User: What surface does this minibinder cover on its target, a Phd/YefM family type II toxin-antitoxin system antitoxin from Jiangella?

Target: MSEMPVQDAKDHLSEVISRATSTGEVIYLTDHGERLAAIMPAERAAVLDGLLAVEEFEAEHGPIPVDEARKARDVLVREGVITD

Starting binder: SRARRIEDALLALMRYELGEAREELERAIESPAPRRARLRAIARIIRRIRRIGRLYGRLAERQPGVDPEAIREDFRAAGDPLLLRARFSAALLA

The predicted pose of the binder on its target:
């Protein structure tokens, strides 16, 4: 895990990107000692996006228990929507 | 009403099947199998998720009083994030 001031990243952006992609690590950008942003390989950011999206869905909907799914299936069979 | 019961059941069952696909995806991501085998498993899971969306949309279209767009909107809320995660996980393994 590494850090650098925002101004340093601005001045050497290509080198910072190369460092992140070659090592696979996250580089935190700081201002007045506070971590404000991070540079990471694009692939790592994509995994984070997927995980956050799944968490948001589950927070809103919750997992469906197997017995609720069985009841739903029974309704669909009873109403002739699907076959058993 | 009958239409409401059917719509609720389609949503519940679709969400359950998407949850099963999510668990399968997590197992594929965390698998000790070789990279190529994990990529093939993820590709299969993507096809499974898409089939779920098509099936439940078609089932809703056949039912008087059920709005297929309600099913499709729910699939976009639940299924699209899983597809995003699956595609990005495959990109990381490639």
């Amino acid at each position: 895990m590494s850090e650098m001031p925002v101004q340093d990243a601005k001045d050497h952006l290509s080198e910072v990107i190369s460092r992140a992609t070659s090592t696979g690590e996250v580089i935190y950008l700081t201002d007045h000692g506070e971590r404000l942003a991070a540079i990471m390989p694009a692939e790592r950011a994509a995994v984070l996006d997927g995980l956050l999206a799944v968490e948001e869905f589950e927070a809103e909907h919750g997992p469906i228990p197997v017995d609720e799914a069985r009841k739903a299936r029974d309704v669909l069979v009873r109403e002739g929507v699907i076959t058993d | 009403s009958r239409a409401r019961r059917i719509e609720d059941a389609l949503l519940a069952l679709m969400r359950y099947e998407l949850g099963e696909a999510r668990e399968e995806l997590e197992r594929a991501i965390e698998s000790p199998a070789p990279r190529r085998a994990r990529l093939r498993a993820i590709a299969r899971i993507i096809r499974r998720i898409r089939r779920i969306g098509r099936l439940y949309g078609r089932l809703a279209e056949r039912q008087p009083g059920v709005d297929p767009e309600a099913i499709r909107e729910d699939f976009r809320a639940a299924g699209d994030p899983l597809l995003l995660r699956a595609r990005f996980s495959a990109a990381l393994l490639a």

Expert: It covers two target helices and their adjoining loops, a hydrophobic surface interspersed with acidic residues. Binder helix 1 runs along target Ile64 to Val81, while helix 3 meets Leu51, Ala53 and Phe57. All structures and binding outcomes here are computed, not measured. Each round mutates the template, the best design so far.

User: What is the expected binding outcome of Ala9Gln+Leu13Ala?

Expert: Probably diminished binding. In helix 1, Ala9 nestles against target Ala72, Val75 and Leu76, and Leu13 against Arg73. The variant has no reliable placement. Glutamine may crowd the patch, or alanine leave a gap.

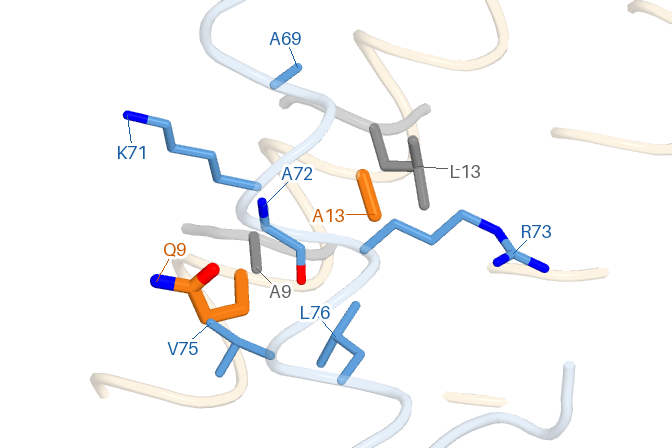
Ala9Gln+Leu13Ala near target Ala72, Arg73 and Leu76, with old side chains gray, new ones orange and target residues blue. In every panel, a dashed line is a polar contact in that particular model; the text follows the consensus of the predictions, so the two can differ.

User: Would Arg85Glu be worth keeping?

Expert: No, predicted binding declines. Arg85 in helix 3 rests on target Leu51, and with glutamate the complex becomes uncertain. A shorter, negative side chain plausibly suits this nonpolar patch on an acidic target poorly.

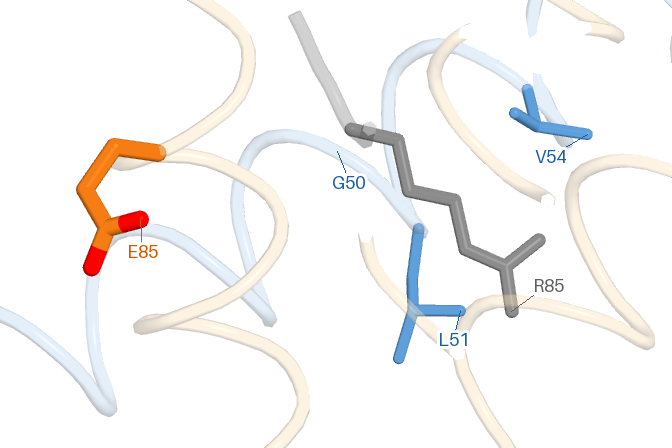
Arg85Glu, overlaid on the template's pose, near target Gly50, Leu51 and Val54.

User: Does Tyr16His+Arg85Glu make a better binder?

Expert: No, a worse one is predicted. Tyr16 in helix 1 covers target Ile64, Val66 and Ala69, but the variant finds no dependable pose. Arg85Glu already does harm alone, so histidine's share is unclear.

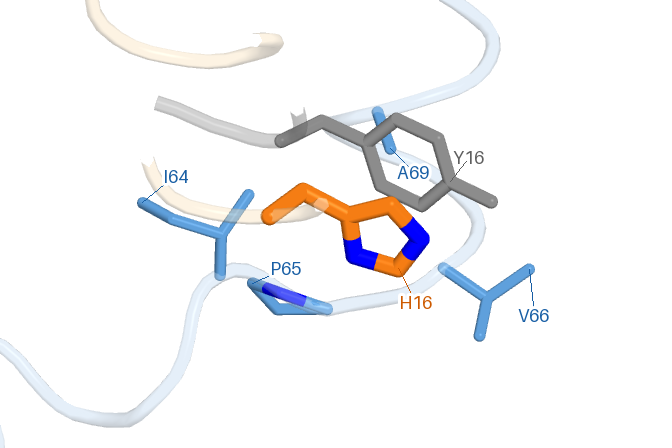
Tyr16His near target Ile64, Val66 and Ala69.

User: How does Arg15Tyr+Leu92Asn affect complex formation?

Expert: It is predicted to be disfavoured. Arg15 in helix 1 leans on target Ile64, while Leu92 in helix 3 has no lasting target contact. The docking becomes doubtful, and either mutation could be responsible.

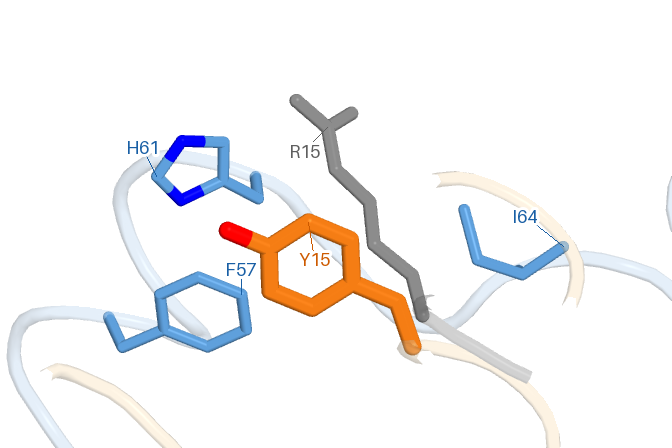
Arg15Tyr near target Phe57, His61 and Ile64.

User: What should I expect from Tyr16Pro+Ala78Val?

Expert: Probably weaker binding, with no clear pose. Proline removes the ring covering target Ile64 and may distort helix 1. Valine adds bulk where Ala78 in helix 3 meets target Phe57. Their effects cannot be separated.

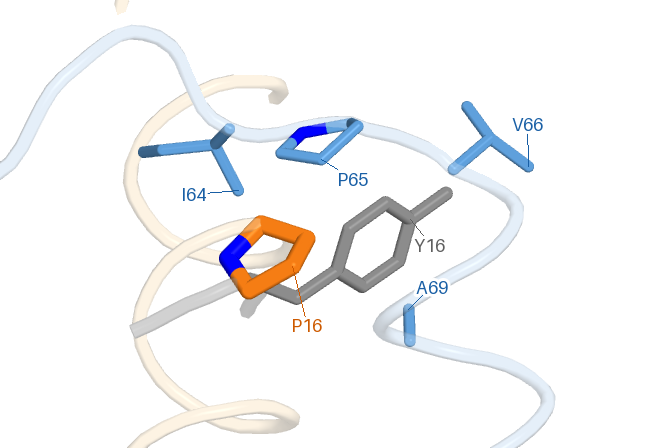
Tyr16Pro near target Ile64, Pro65, Val66 and Ala69.

User: Is Tyr16Ile worth adopting?

Expert: No, modelled binding falls, and the placement becomes unreliable. This mutation stands alone, suggesting that hydrophobicity is not enough: tyrosine's broad ring may span target Ile64, Val66 and Ala69 in a way isoleucine cannot.

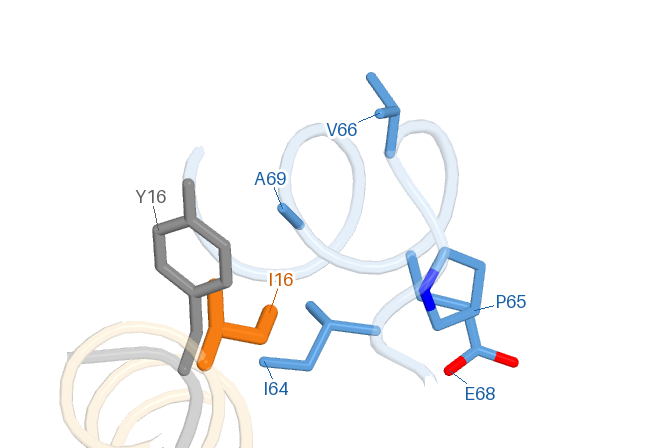
Tyr16Ile near target Ile64, Val66 and Ala69.

User: Does Ala70Pro improve the binder?

Expert: No, it is predicted to be worse, with an uncertain pose. Binder Ala70 makes no stable target contact, so contacts do not explain this. Proline, lacking a backbone amide hydrogen, may disturb helix 3.

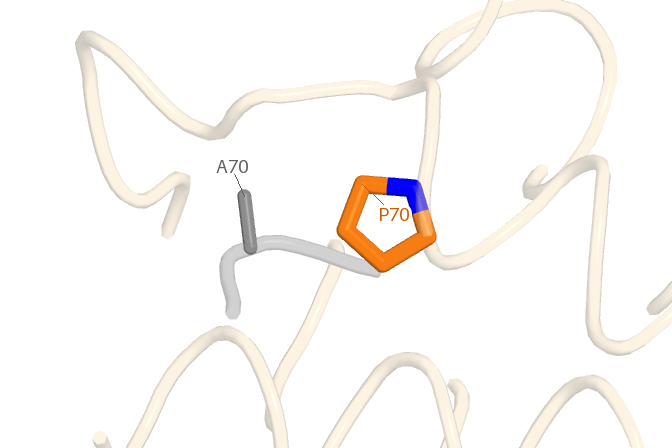
Ala70Pro, overlaid on the template's pose, with no target residue close enough to draw.

User: What does Ala77Val do to complex formation?

Expert: It is predicted to leave it about the same, and the template stays. Ala77 in helix 3 only grazes target Phe57, and valine makes no lasting contact, so the position seems peripheral.

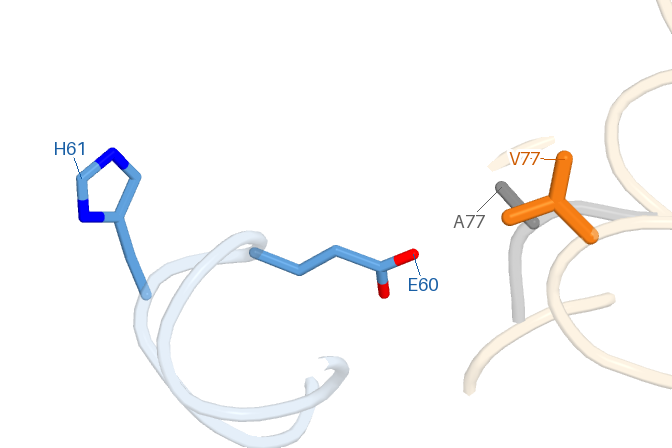
Ala77Val near target Glu60 and His61.

User: What is the likely outcome of Leu11Ala?

Expert: Probably diminished binding, without a trustworthy pose. Leu11 in helix 1 has no regular partner on the target, so any effect is presumably indirect, perhaps through the binder's own packing.

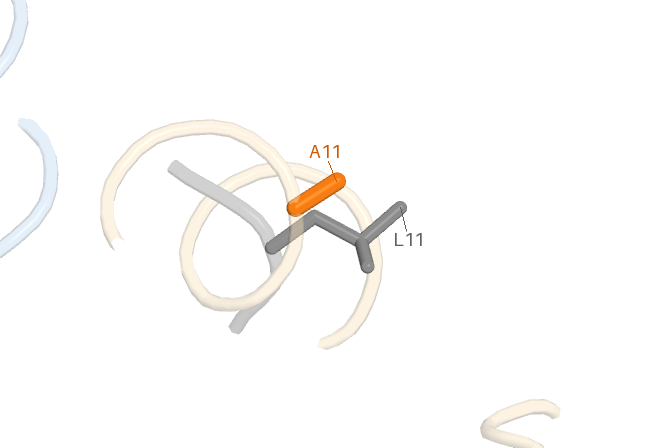
Leu11Ala, with no target residue close enough to draw.

User: Would Tyr16Met+Gln63Met be worth keeping?

Expert: No, computed binding declines and the pose is unresolved. Flexible methionine replaces both the ring over target Ile64 and a loop glutamine touching target Val81. Losing the ring may matter, as with Tyr16Ile, but neither mutation is isolated.

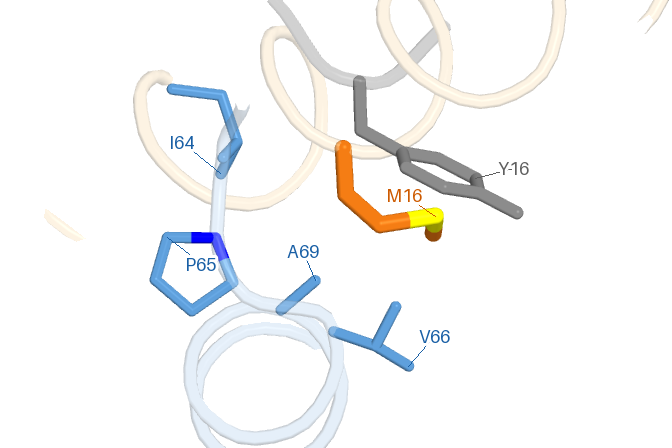
Tyr16Met near target Ile64, Val66 and Ala69.

User: Does Ala9Ile+Leu92Phe make a better binder?

Expert: No, the prediction is worse, with no convincing placement. Isoleucine may overfill Ala9's space against target Ala72, Val75 and Leu76. Leu92 has no consistent target contact, though phenylalanine there could also contribute.

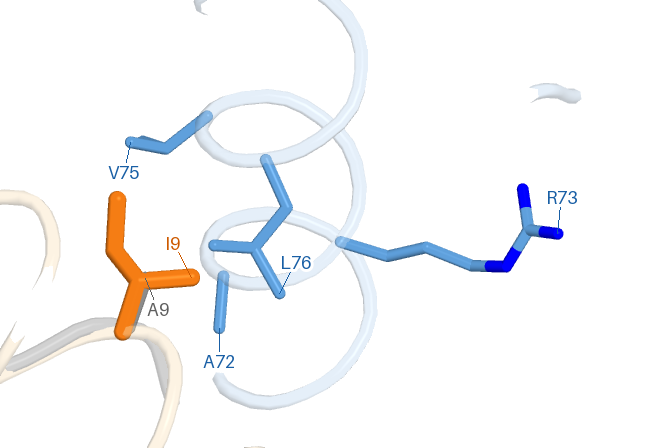
Ala9Ile, overlaid on the template's pose, near target Ala72, Val75 and Leu76.

User: How does Ala12Ile affect complex formation?

Expert: It is predicted to be favoured. Ala12 in helix 1 only brushes target Ile64, Glu68 and Ala72, whereas isoleucine packs against Glu68 and Ala72, apparently filling spare room with nonpolar surface. This becomes the template.

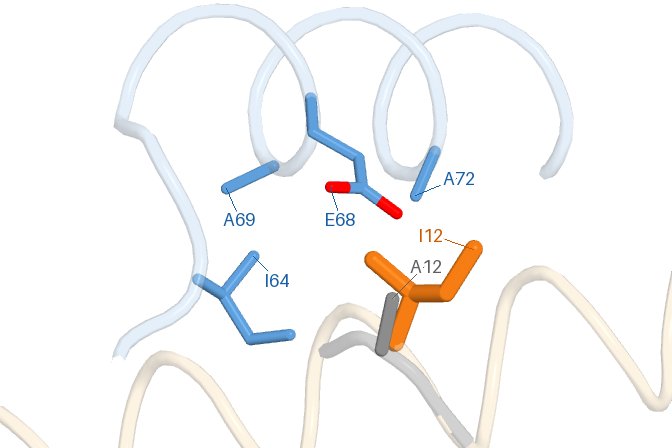
Ala12Ile near target Ile64, Glu68 and Ala72.

User: What is expected of Ile12Trp+Tyr16Val?

Expert: Probably much weaker binding, with no credible pose. Tryptophan may be too large for isoleucine's place against target Glu68 and Ala72, while valine removes the ring over Ile64, Val66 and Ala69. Either could account for the drop.

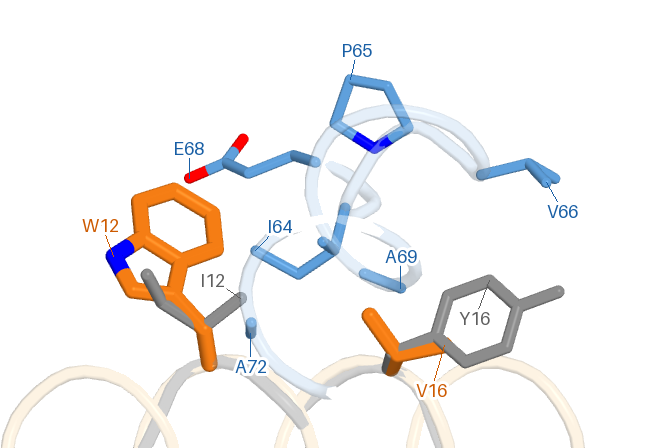
Ile12Trp+Tyr16Val, overlaid on the template's pose, near target Ile64, Val66, Glu68 and Ala72.

User: Is Arg2Phe+Ala77Ser worth adopting?

Expert: No, predicted binding falls steeply and the docking is uncertain. Arg2 in helix 1 forms a salt bridge with target Glu79 and hydrogen-bonds to its backbone; phenylalanine can do neither. That is the likelier cause, since Ala77 hardly reaches target Phe57, but it is not isolated.

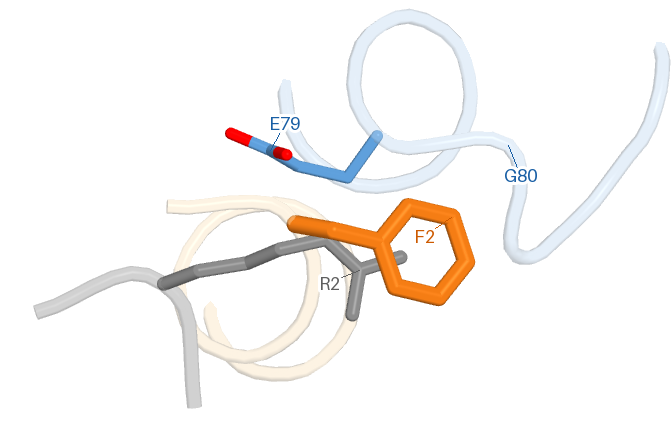
Arg2Phe, overlaid on the template's pose, near target Glu79 and Gly80.

User: Does Phe88Ser improve the binder?

Expert: Yes, greatly, according to the prediction. Phe88 in helix 3 rests on target Val47. Serine keeps that contact, adds Ala46 and hydrogen-bonds to the Ala46 backbone. Binder Leu82, Arg85 and Leu92 also gain contacts with target Val54, Gly50 and Glu43, respectively. Removing the bulky ring seemingly lets the helix settle closer. This is the new template.

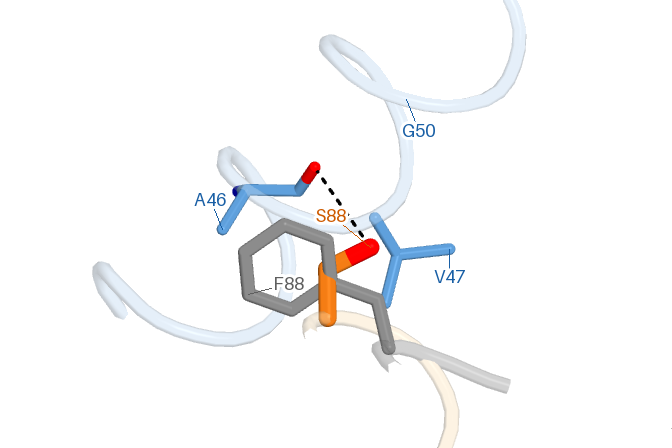
Phe88Ser near target Ala46, Val47 and Gly50.

User: What does Arg85Trp+Ser89Thr do to complex formation?

Expert: It is predicted to favour it, and both mutations join the template. In helix 3, tryptophan covers target Gly50, Leu51 and Val54, as arginine does, while residue 89 still only skims Val47. Binder Leu92 gains contact with target Arg44. A flat ring may suit this nonpolar patch better, though the credit belongs to the pair.

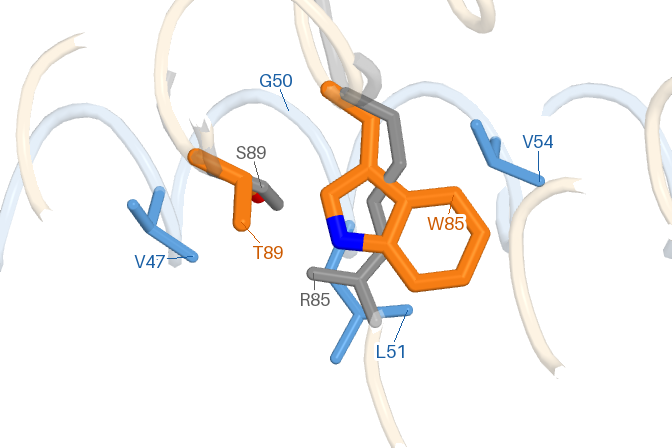
Arg85Trp+Ser89Thr near target Val47, Gly50, Leu51 and Val54.

User: What is the expected outcome of Tyr16Glu+Arg22Tyr?

Expert: Probably greatly diminished binding. Glu16 keeps target Ile64 and Ala69 but loses Val66. Further along helix 1, Tyr22 keeps target Val54 but gives up arginine's salt bridge to Glu58. Binder Leu92 also loses Arg44. Poorer nonpolar coverage and lost charge pairing may both contribute.

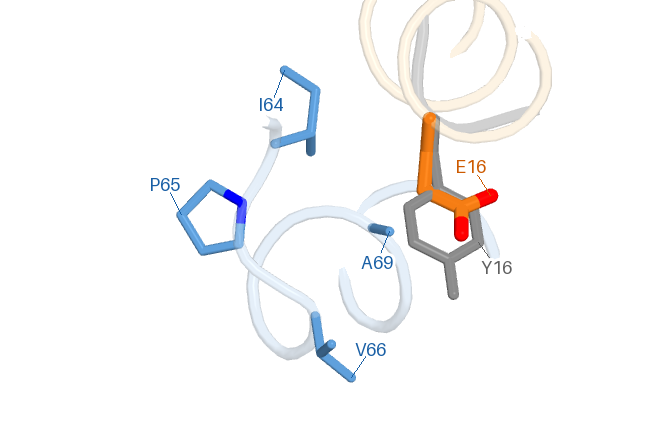
Tyr16Glu near target Ile64, Val66 and Ala69.

User: Which design is best overall?

Expert: The one carrying Ala12Ile+Arg85Trp+Phe88Ser+Ser89Thr. It is predicted to bind far better than the start, with a confidently modelled interface.

Final binder: SRARRIEDALLILMRYELGEAREELERAIESPAPRRARLRAIARIIRRIRRIGRLYGRLAERQPGVDPEAIREDFRAAGDPLLLWARSTAALLA

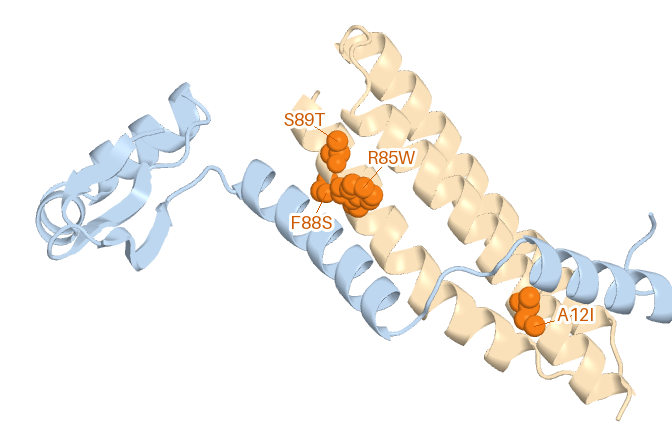
The final complex, with the target pale blue, the binder pale orange and side chains differing from the start as orange spheres.

User: What does this target want from a binder?

Expert: The predictions favour close nonpolar packing supported by salt bridges. On helix 1, that means small Ala9 against target Ala72, Val75 and Leu76, medium-sized Ile12 against Glu68 and Ala72, and aromatic Tyr16 across Ile64, Val66 and Ala69. Binder Arg2 and Arg5 pair with target Glu79, and Arg22 with Glu58. On helix 3, they favour small, hydrogen-bonding Ser88 at target Ala46, and Trp85, introduced alongside Thr89, over Gly50, Leu51 and Val54.

They disfavour bulky phenylalanine at binder position 88, glutamate at 85, isoleucine at 16, proline at 70 and trimming Leu11. On evidence from paired mutations only, they also argue against enlarging Ala9, putting tryptophan at 12, or removing Arg2 or Arg22.